# An antibody on a tyrosine recombinase: reading the contact surface change by change

Start with a tryptophan. On this target it sits on a helix, broad and greasy, beside a histidine and near several acidic side chains. What should a binder place around it? The target is a tyrosine recombinase from Enterobacteriaceae, possibly one domain of it; such enzymes cut and rejoin DNA. The binder is an antibody Fv. Structures and outcomes alike are computed, not measured, so experiments could disagree.

Target sequence: MNRLLDIDINDPLAVRDRAMLEVMYGAGLRLSELVGLDIKHLDLESGEVWVMGKGSKERRLPIGRNAVAWIEHWLDLRDLFGSEDDALFLSKLGKRISARNVQKRFCRMGHQTRAE

Starting design, the first reference: VH: EVQLVESGAEVKKPGASVKVSCKASGYTFTSYGMHWVRQAPGQRLEWMGWIFPGYGFIKYSQKFQDRVTITRDTSASTAYMELSSLRSEDTAIYYCARVDLTLKNGNDLSDYEAFVYWGQGTLVTVSS VL: QSALTQPASVSGSPGQSITISCTGTSSDIGRRNYVSWFQQHPGKAPKLMLYDVSKRSSGVSSRFSGSKSGNTASLTISGLQAEDEADYYCSSDLTYIGGVFGGGTKLTVL

Modelled complex:
Amino acid sequence: MNRLLDIDINDPLAVRDRAMLEVMYGAGLRLSELVGLDIKHLDLESGEVWVMGKGSKERRLPIGRNAVAWIEHWLDLRDLFGSEDDALFLSKLGKRISARNVQKRFCRMGHQTRAE
Amino acid sequence: EVQLVESGAEVKKPGASVKVSCKASGYTFTSYGMHWVRQAPGQRLEWMGWIFPGYGFIKYSQKFQDRVTITRDTSASTAYMELSSLRSEDTAIYYCARVDLTLKNGNDLSDYEAFVYWGQGTLVTVSS
Amino acid sequence: QSALTQPASVSGSPGQSITISCTGTSSDIGRRNYVSWFQQHPGKAPKLMLYDVSKRSSGVSSRFSGSKSGNTASLTISGLQAEDEADYYCSSDLTYIGGVFGGGTKLTVL
Repeated sequence: MNRLLDIDINDPLAVRDRAMLEVMYGAGLRLSELVGLDIKHLDLESGEVWVMGKGSKERRLPIGRNAVAWIEHWLDLRDLFGSEDDALFLSKLGKRISARNVQKRFCRMGHQTRAE
Repeated sequence: EVQLVESGAEVKKPGASVKVSCKASGYTFTSYGMHWVRQAPGQRLEWMGWIFPGYGFIKYSQKFQDRVTITRDTSASTAYMELSSLRSEDTAIYYCARVDLTLKNGNDLSDYEAFVYWGQGTLVTVSS
Repeated sequence: QSALTQPASVSGSPGQSITISCTGTSSDIGRRNYVSWFQQHPGKAPKLMLYDVSKRSSGVSSRFSGSKSGNTASLTISGLQAEDEADYYCSSDLTYIGGVFGGGTKLTVL
């Protein structure tokens, strides 16, 4: 759901949350798949993300140009965290964001997460 | 209105430290990042670092990371940049700056406006 | 930080158009659209003129335009005026001032 949101893009965590929203809805990811994404799972030139799906099968999923733009924005800000973590999406402590934290963030934004 | 007011000019000896302050007003200090940029006479602009006061996120330029410390006091809406082990080539004007981004349409990242607010600059002179 | 290459100076007469180039690499300019341009008058702080290659900051005249081709970004000033005489810097960073700056171009209005 891409309703107009009062997002302050000056806030690095708001940018992160928007990028997560765009990827999850754009590629139809489960919450567990979203938080499991690593940087290496992105192919921004092709506009794709890949995940390990049910039955240990790899899936390569298209993401829209808007999702790519938000991911690029987040990646530049992510560098500010200085994390050595492989995770694409980081908590404010620089570690892989938890599914629970994503769920709480999305609930505050009025979005539901896709349950397993 | 948004204002960034820096501390006054300083004259320092080589080997000393300097701490420049930047007091913010007219906006919520903890909601915007703040950059430090310097410019030696006749030279290009040099980025020194950035802080996001609300979360305490700090990033330093690789060039300055061994000598620069950026801090803030949220109760005073003030950021600080301290440069240690001063050399004559550190003679420069030191600016704080705040980028302001405003989305026109929350669904379209490309539909935003950008503006930069600058402090008035602090001249630091390093001489023997 | 890598430097972006700008001409040291350019000049033009009132009413003319001039172009200032900013050349980097594929990793800073070629594959990204985060080119910004700053104007700086003597003794003043820089002013953001353009961002994202071609977008004008609030209050900037439409006489200022920007473009990019390959690894080179360009700032064009049309209808040149005396007050355009200043130094101009490019930058290639999403945060507009948090990255690599060009060496600056002095624009003289004859």

Numbers run straight along each chain; H: and L: mark the binder's heavy and light chains. The tryptophan is the target's Trp70. H:Leu109 covers it, H:Phe52, H:Tyr55 and H:Phe57 meet the loop and helix around Asp11 and Pro12, and L:Arg32 forms a salt bridge with Asp76.

## H:Phe57→Val, H:Leu101→His, H:Leu103→Phe

In CDR-H2, H:Phe57 covers the target's Pro12, Leu13, Phe81 and Lys92. In CDR-H3, H:Leu101 and H:Leu103 rest on Ile9, and the backbone of H:Leu101 hydrogen-bonds to Asn10. Is this mutant a weaker or stronger partner?

Prediction: weaker, it appears. The reference stays. H:Val57 reaches only Leu80, H:His101 loses the backbone bond, H:Phe103 moves to Ile7, and the whole pose shifts. Valine's smaller surface probably contributes, though the three changes can't be separated.

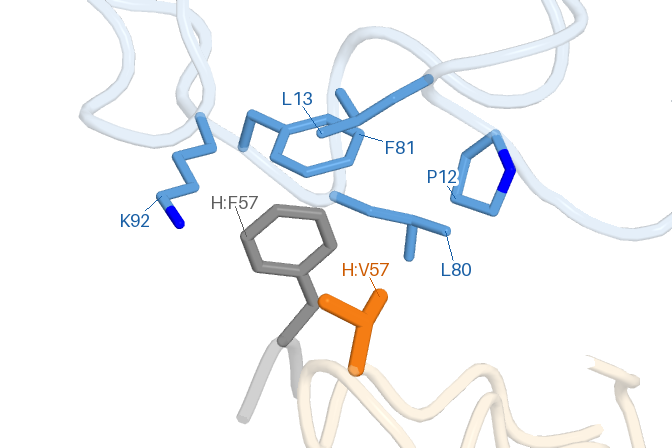
Close-up of H:Phe57→Val, old side chain gray and new one orange, with the target's Pro12, Leu13, Leu80, Phe81 and Lys92 in blue. The close-ups each come from a single predicted structure, whose polar contacts are dashed; the text goes by what most predictions agree on, which may be fewer bonds.

## H:Tyr32→Trp, H:Trp50→Ile, H:Asn105→Gly, L:Leu94→Tyr

H:Tyr32 (CDR-H1) lies on the target's Asn10, H:Trp50 (CDR-H2) on Leu80, and L:Leu94 (CDR-L3) on His73 and Asp76. H:Asn105 (CDR-H3) has no lasting contact. Is binding worse or better with all four changed?

Prediction: far worse, so the reference is kept. The model can't place this mutant reliably, so no new contacts can be read. Losing the broad H:Trp50 may hurt, but nothing here isolates it.

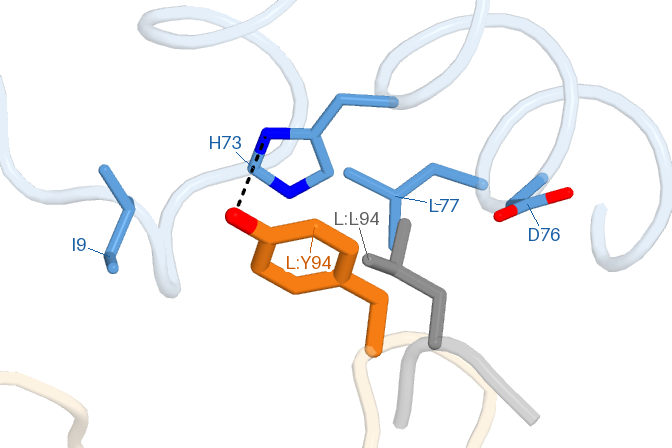
Close-up of L:Leu94→Tyr with the target's Ile9, His73, Asp76 and Leu77.

## H:Phe52→Lys, H:Asn105→Leu, H:Gly106→Phe, H:Tyr112→Ile

H:Phe52 (CDR-H2) sits against the target's Asp11 and Pro12. In CDR-H3, H:Tyr112 touches Ile9, H:Gly106 grazes Leu5 and Arg18, and H:Asn105 has no steady partner. Does the mutant show enhanced affinity over the reference?

Prediction: no, greatly diminished; the reference stands. Again the modelled pose is too uncertain to interpret. Lysine could pair with Asp11 in principle, but it gives up the aromatic face beside Pro12, a possible cost among four changes.

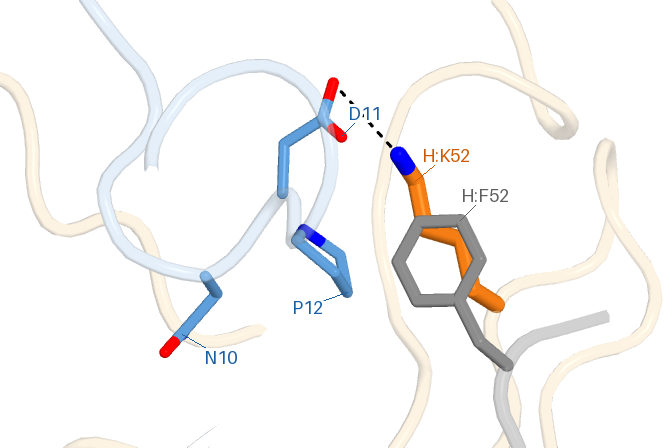
Close-up of H:Phe52→Lys with the target's Asn10, Asp11 and Pro12.

## H:Val99→Tyr

H:Val99, at the start of CDR-H3, only grazes the target's Asn10. Should we prioritize this single change when choosing binders to make?

Prediction: no particular reason; binding is about the same, and the reference is retained. H:Tyr99 makes no steady contact. Nearby, H:Phe57 trades Leu13 and Lys92 for Leu80. A position this far out probably has little direct say.

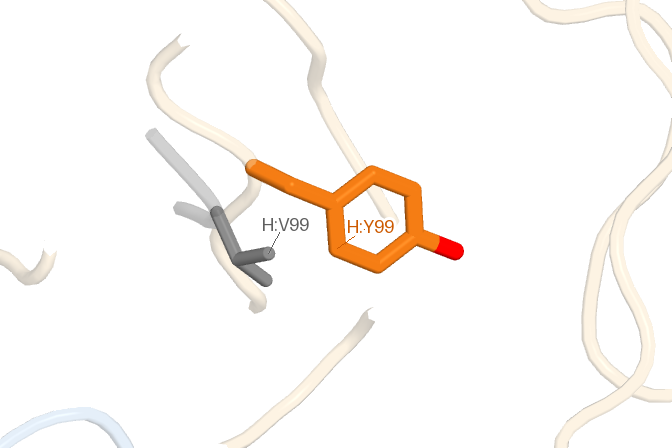
Close-up of H:Val99→Tyr; no target residue is close enough to be drawn.

## H:Ser31→Gly, H:Tyr32→Arg, H:Asp100→Leu, H:Gly106→Tyr

H:Tyr32 rests on the target's Asn10. The others touch lightly: H:Ser31 meets Asp8 and Asn10, H:Asp100 meets Asn10, and H:Gly106 meets Leu5 and Arg18. Is this mutant weaker or stronger?

Prediction: weaker, and the reference remains. Yet H:Arg32 gains a salt bridge with Asp6, and H:Tyr106 covers Leu5 and Ile7. The pose shifts, however, and H:Phe57 leaves Leu13 and Lys92. The new contacts may not repay those lost.

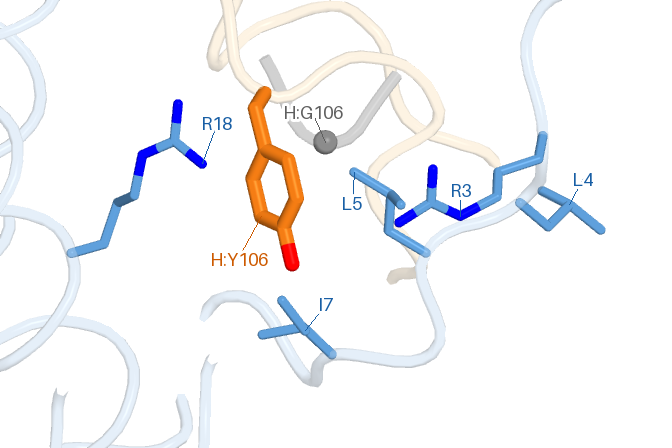
Close-up of H:Gly106→Tyr with the target's Arg3, Leu4, Leu5, Ile7 and Arg18.

## H:Leu109→Pro

Back to the tryptophan. H:Leu109, in CDR-H3, covers the target's Ala69, Trp70 and His73. Is binding worse or better with proline there?

Prediction: better, and this mutant becomes the reference. H:Pro109 keeps all three neighbors, while L:Tyr34 now also touches Asp76. Proline is rigid as well as greasy, so it may steady the loop; this change stands alone and earns the credit.

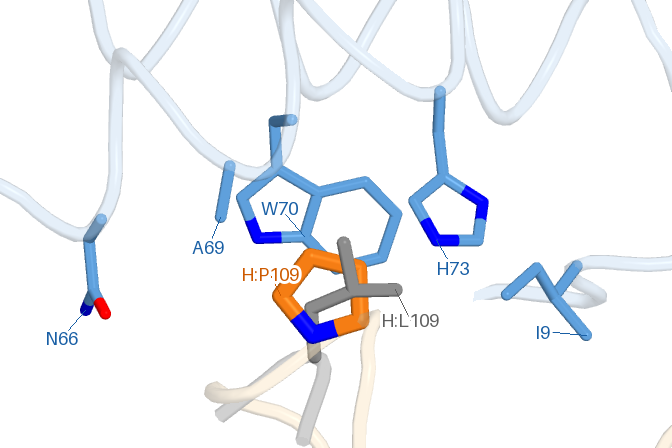
Close-up of H:Leu109→Pro with the target's Ile9, Asn66, Ala69, Trp70 and His73.

## H:Asp100→Glu, H:Ser110→Asn, L:Arg31→Tyr, L:Tyr96→Leu

H:Asp100 grazes the target's Asn10; H:Ser110 and L:Arg31 (CDR-L1) have no steady contact. L:Tyr96 (CDR-L3) hydrogen-bonds to His73 and lies on Leu77. Does this mutant show enhanced affinity over the reference?

Prediction: yes, enhanced; it is the new reference. H:Asn110 hydrogen-bonds to His73 and L:Tyr31 to Asp76, while L:Leu96 lies against Asp76. L:Arg32 also reaches Glu72. Polar groups plausibly suit this edge, but the four changes share the credit.

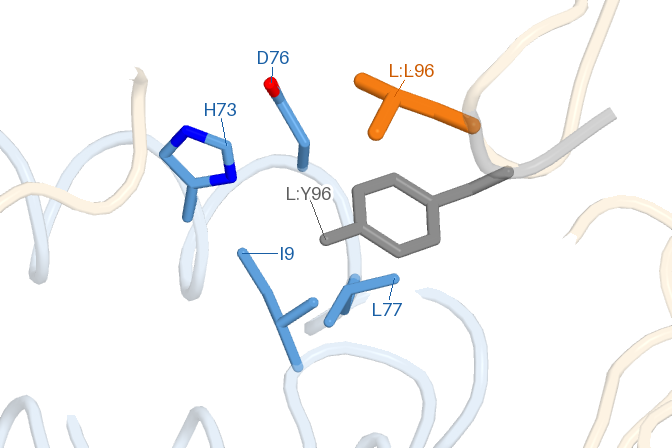
Close-up of L:Tyr96→Leu with the target's Ile9, His73, Asp76 and Leu77.

## H:Phe52→Leu, H:Tyr55→His, L:Tyr34→His

H:Phe52 covers the target's Asp11 and Pro12. H:Tyr55 hydrogen-bonds to Asp11 and also touches Leu13 and Lys92. L:Tyr34 hydrogen-bonds to Asp76. Should we prioritize this trio?

Prediction: no, deprioritize it; binding falls, and the reference holds. Both histidines keep their hydrogen bonds, but H:Leu52 loses Asp11 and H:His55 loses Lys92. The smaller side chains likely cover less.

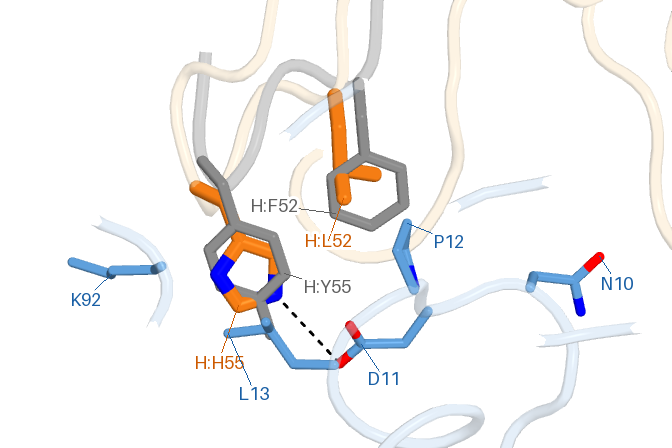
Close-up of H:Phe52→Leu and H:Tyr55→His with the target's Asn10, Asp11, Pro12, Leu13 and Lys92.

## H:Tyr55→Met, H:Phe57→Tyr, H:Gly106→Met

H:Tyr55 hydrogen-bonds to the target's Asp11, H:Phe57 covers Pro12, Leu80, Phe81 and Lys92, and the backbone of H:Gly106 hydrogen-bonds to Arg18. Is the mutant a weaker or stronger partner?

Prediction: far weaker; the reference stays. No trustworthy pose emerges. Methionine can't replace tyrosine's side-chain hydrogen bond to Asp11, which may matter, though the other two changes could share the blame.

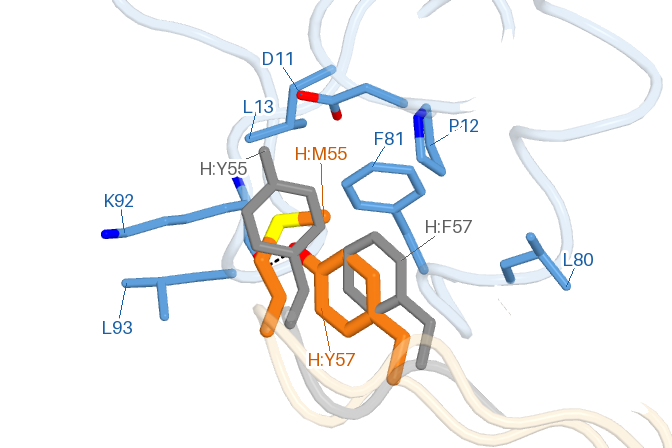
Close-up of H:Tyr55→Met and H:Phe57→Tyr with the target's Asp11, Pro12, Leu13, Leu80, Phe81, Lys92 and Leu93.

## H:Tyr55→Lys, H:Leu101→Thr, H:Leu103→Arg, H:Asp108→Leu

H:Tyr55 holds the target's Asp11 as before. H:Leu101 rests on Ile9 with its backbone bonded to Asn10, H:Leu103 lies on Ile9 and Trp70, and H:Asp108 grazes Asn66. Is binding worse or better?

Prediction: worse, leaving the reference in place. H:Lys55 keeps only Leu13. The H:Thr101 side chain bonds to the backbone of Ile9, and H:Leu108 covers Asn66. H:Arg103 comes close to Arg18, where like charges probably repel.

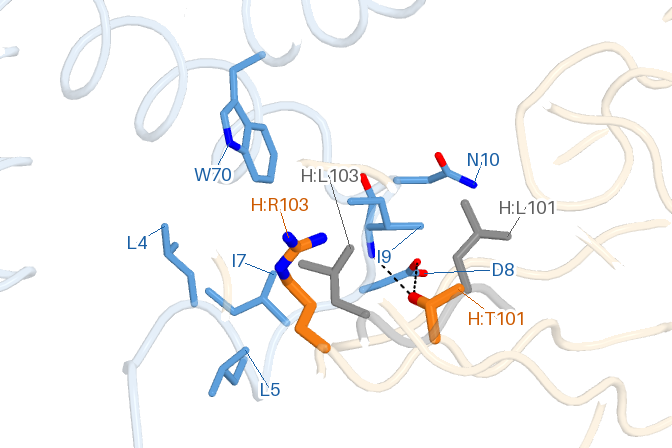
Close-up of H:Leu101→Thr and H:Leu103→Arg with the target's Leu4, Leu5, Ile7, Asp8, Ile9, Asn10 and Trp70.

## H:Phe52→Tyr, H:Asp108→Asn, H:Val116→Ile

H:Phe52 lies on the target's Asp11 and Pro12, H:Asp108 grazes Asn66, and H:Val116 touches nothing steadily. Does this mutant show enhanced affinity over the reference?

Prediction: yes, enhanced; it takes over as the reference. H:Tyr52 keeps both neighbors, the other two new residues make no steady contact, and the backbone of H:Pro109 loses its bond to His73. The contacts don't explain the gain, and no single change can claim it.

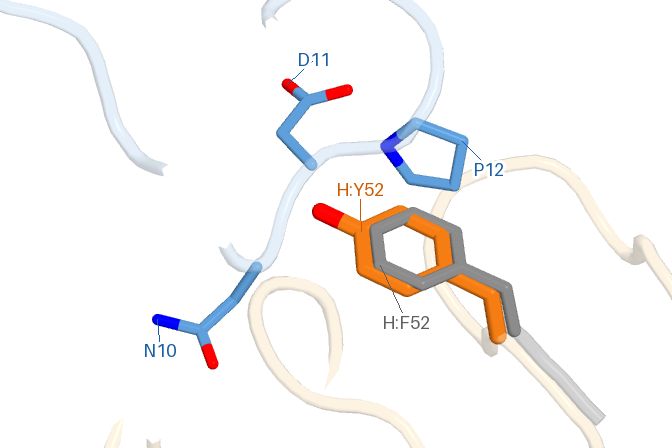
Close-up of H:Phe52→Tyr with the target's Asn10, Asp11 and Pro12.

## H:Glu113→Lys, H:Phe115→Lys, L:Leu96→Tyr

H:Glu113 and H:Phe115, late in CDR-H3, have no steady target contact; L:Leu96 only brushes the target's His73. Should we prioritize this mutant?

Prediction: no particular reason; binding is about the same, so the reference stays. L:Tyr96 gains a hydrogen bond to His73 and covers Ile9 and Leu77, while both lysines stay off the target. Why the added contacts bring no gain is unclear.

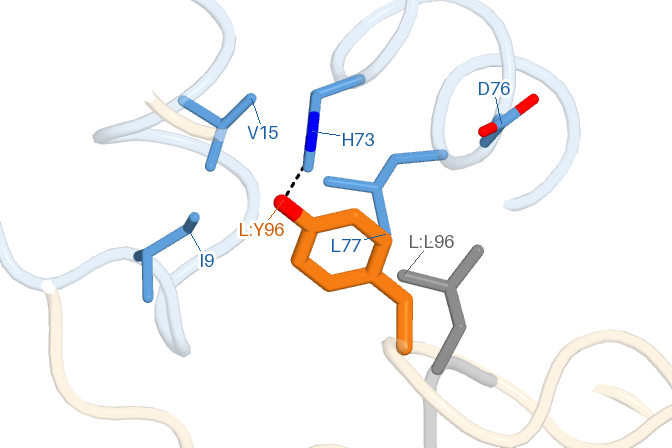
Close-up of L:Leu96→Tyr with the target's Ile9, Val15, His73, Asp76 and Leu77.

## L:Asp28→Asn

L:Asp28, in CDR-L1, has no steady contact with the target. Is the mutant that removes its charge weaker or stronger?

Prediction: apparently neither, and the reference is unchanged. L:Asn28 also stays clear, though H:Tyr52 now touches Asn10. The charge is probably too distant to matter much.

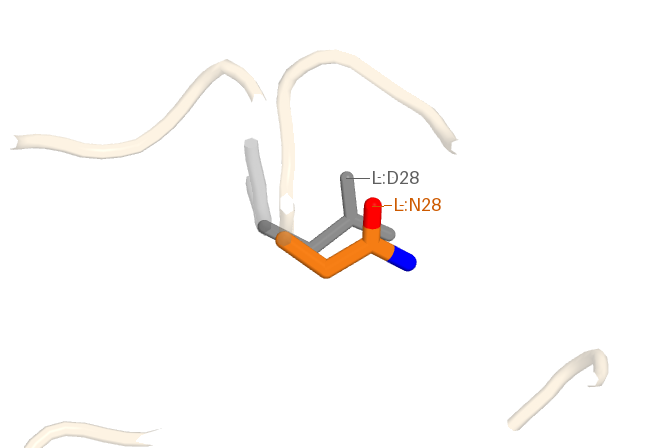
Close-up of L:Asp28→Asn; no target residue is close enough to be drawn.

## L:Leu94→Phe

In the current reference, L:Leu94 no longer holds a steady target contact. Is binding worse or better with a larger, aromatic residue?

Prediction: neither; it is about the same, and the reference is kept. L:Phe94 finds no steady contact either, so its extra size likely goes unused.

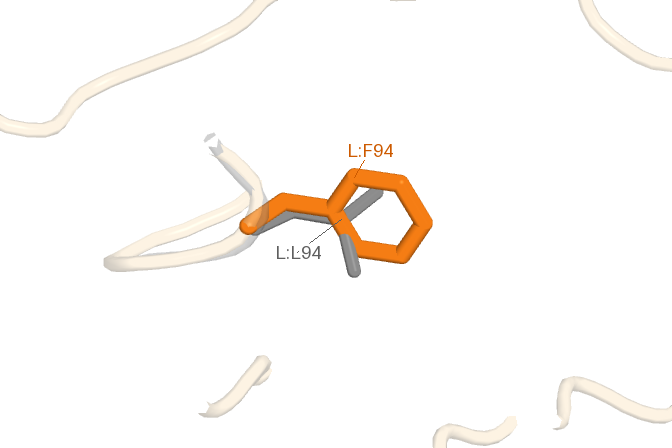
Close-up of L:Leu94→Phe; no target residue is close enough to be drawn.

## H:Leu103→Tyr

H:Leu103 sits in CDR-H3 against the target's Ile9 and Trp70. Does tyrosine here give enhanced affinity over the reference?

Prediction: no, it is greatly diminished, and the reference remains. H:Tyr103 keeps both neighbors and adds Ile7, while H:Phe57 loses Leu80. The contact changes look too small to explain the fall; tyrosine's extra bulk may strain a tight spot.

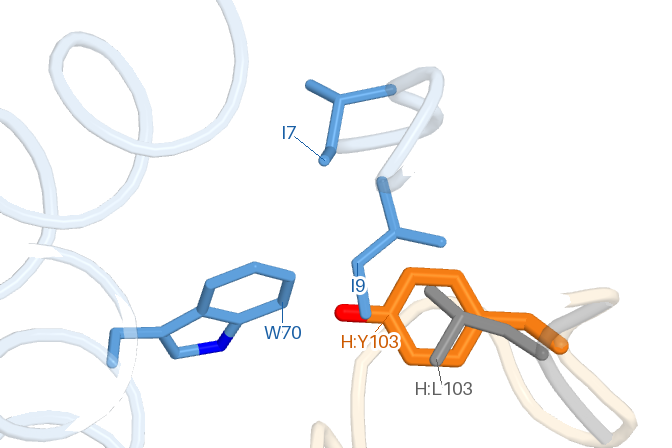
Close-up of H:Leu103→Tyr with the target's Ile7, Ile9 and Trp70.

## The design that remains

The best design overall is the reference set by H:Phe52→Tyr, H:Asp108→Asn and H:Val116→Ile, which also carries the earlier accepted changes. It is predicted to bind far better than the starting design.

Final design: VH: EVQLVESGAEVKKPGASVKVSCKASGYTFTSYGMHWVRQAPGQRLEWMGWIYPGYGFIKYSQKFQDRVTITRDTSASTAYMELSSLRSEDTAIYYCARVELTLKNGNNPNDYEAFIYWGQGTLVTVSS VL: QSALTQPASVSGSPGQSITISCTGTSSDIGYRNYVSWFQQHPGKAPKLMLYDVSKRSSGVSSRFSGSKSGNTASLTISGLQAEDEADYYCSSDLTLIGGVFGGGTKLTVL

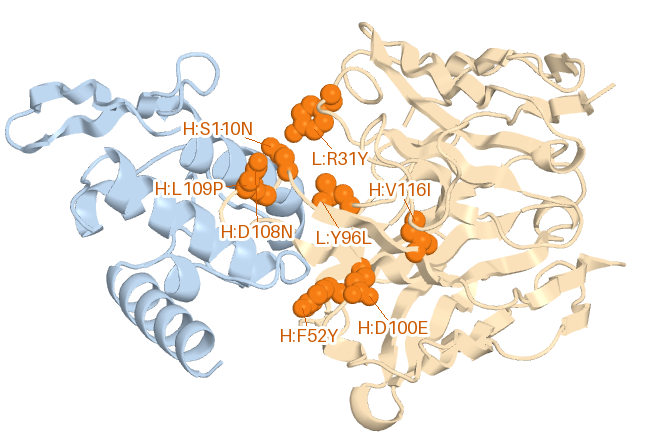
The whole final complex, target pale blue and binder pale orange, with side chains that differ from the start as orange spheres.

## What this target wants from a binder

Around the target's Asp11 and Pro12, the predictions favor aromatics: tyrosine at H:55, phenylalanine at H:57, and tyrosine or phenylalanine at H:52. Every replacement tried at H:55 and H:57 sits in a losing group, as do lysine and leucine at H:52.

Near Ile9 and Trp70, they favor leucine at H:103, where tyrosine fails on its own, and proline at H:109, which gains on its own. Leucine at H:101 looks worth keeping, and so does glycine at H:106, though their replacements were only tested in groups.

Along Glu72 and Asp76, L:Arg32 supplies matching positive charge, and tyrosines at L:31 and L:34 add hydrogen bonds. Avoid positive charge near Arg18, with some doubt, and expect little from changes that never reach the target.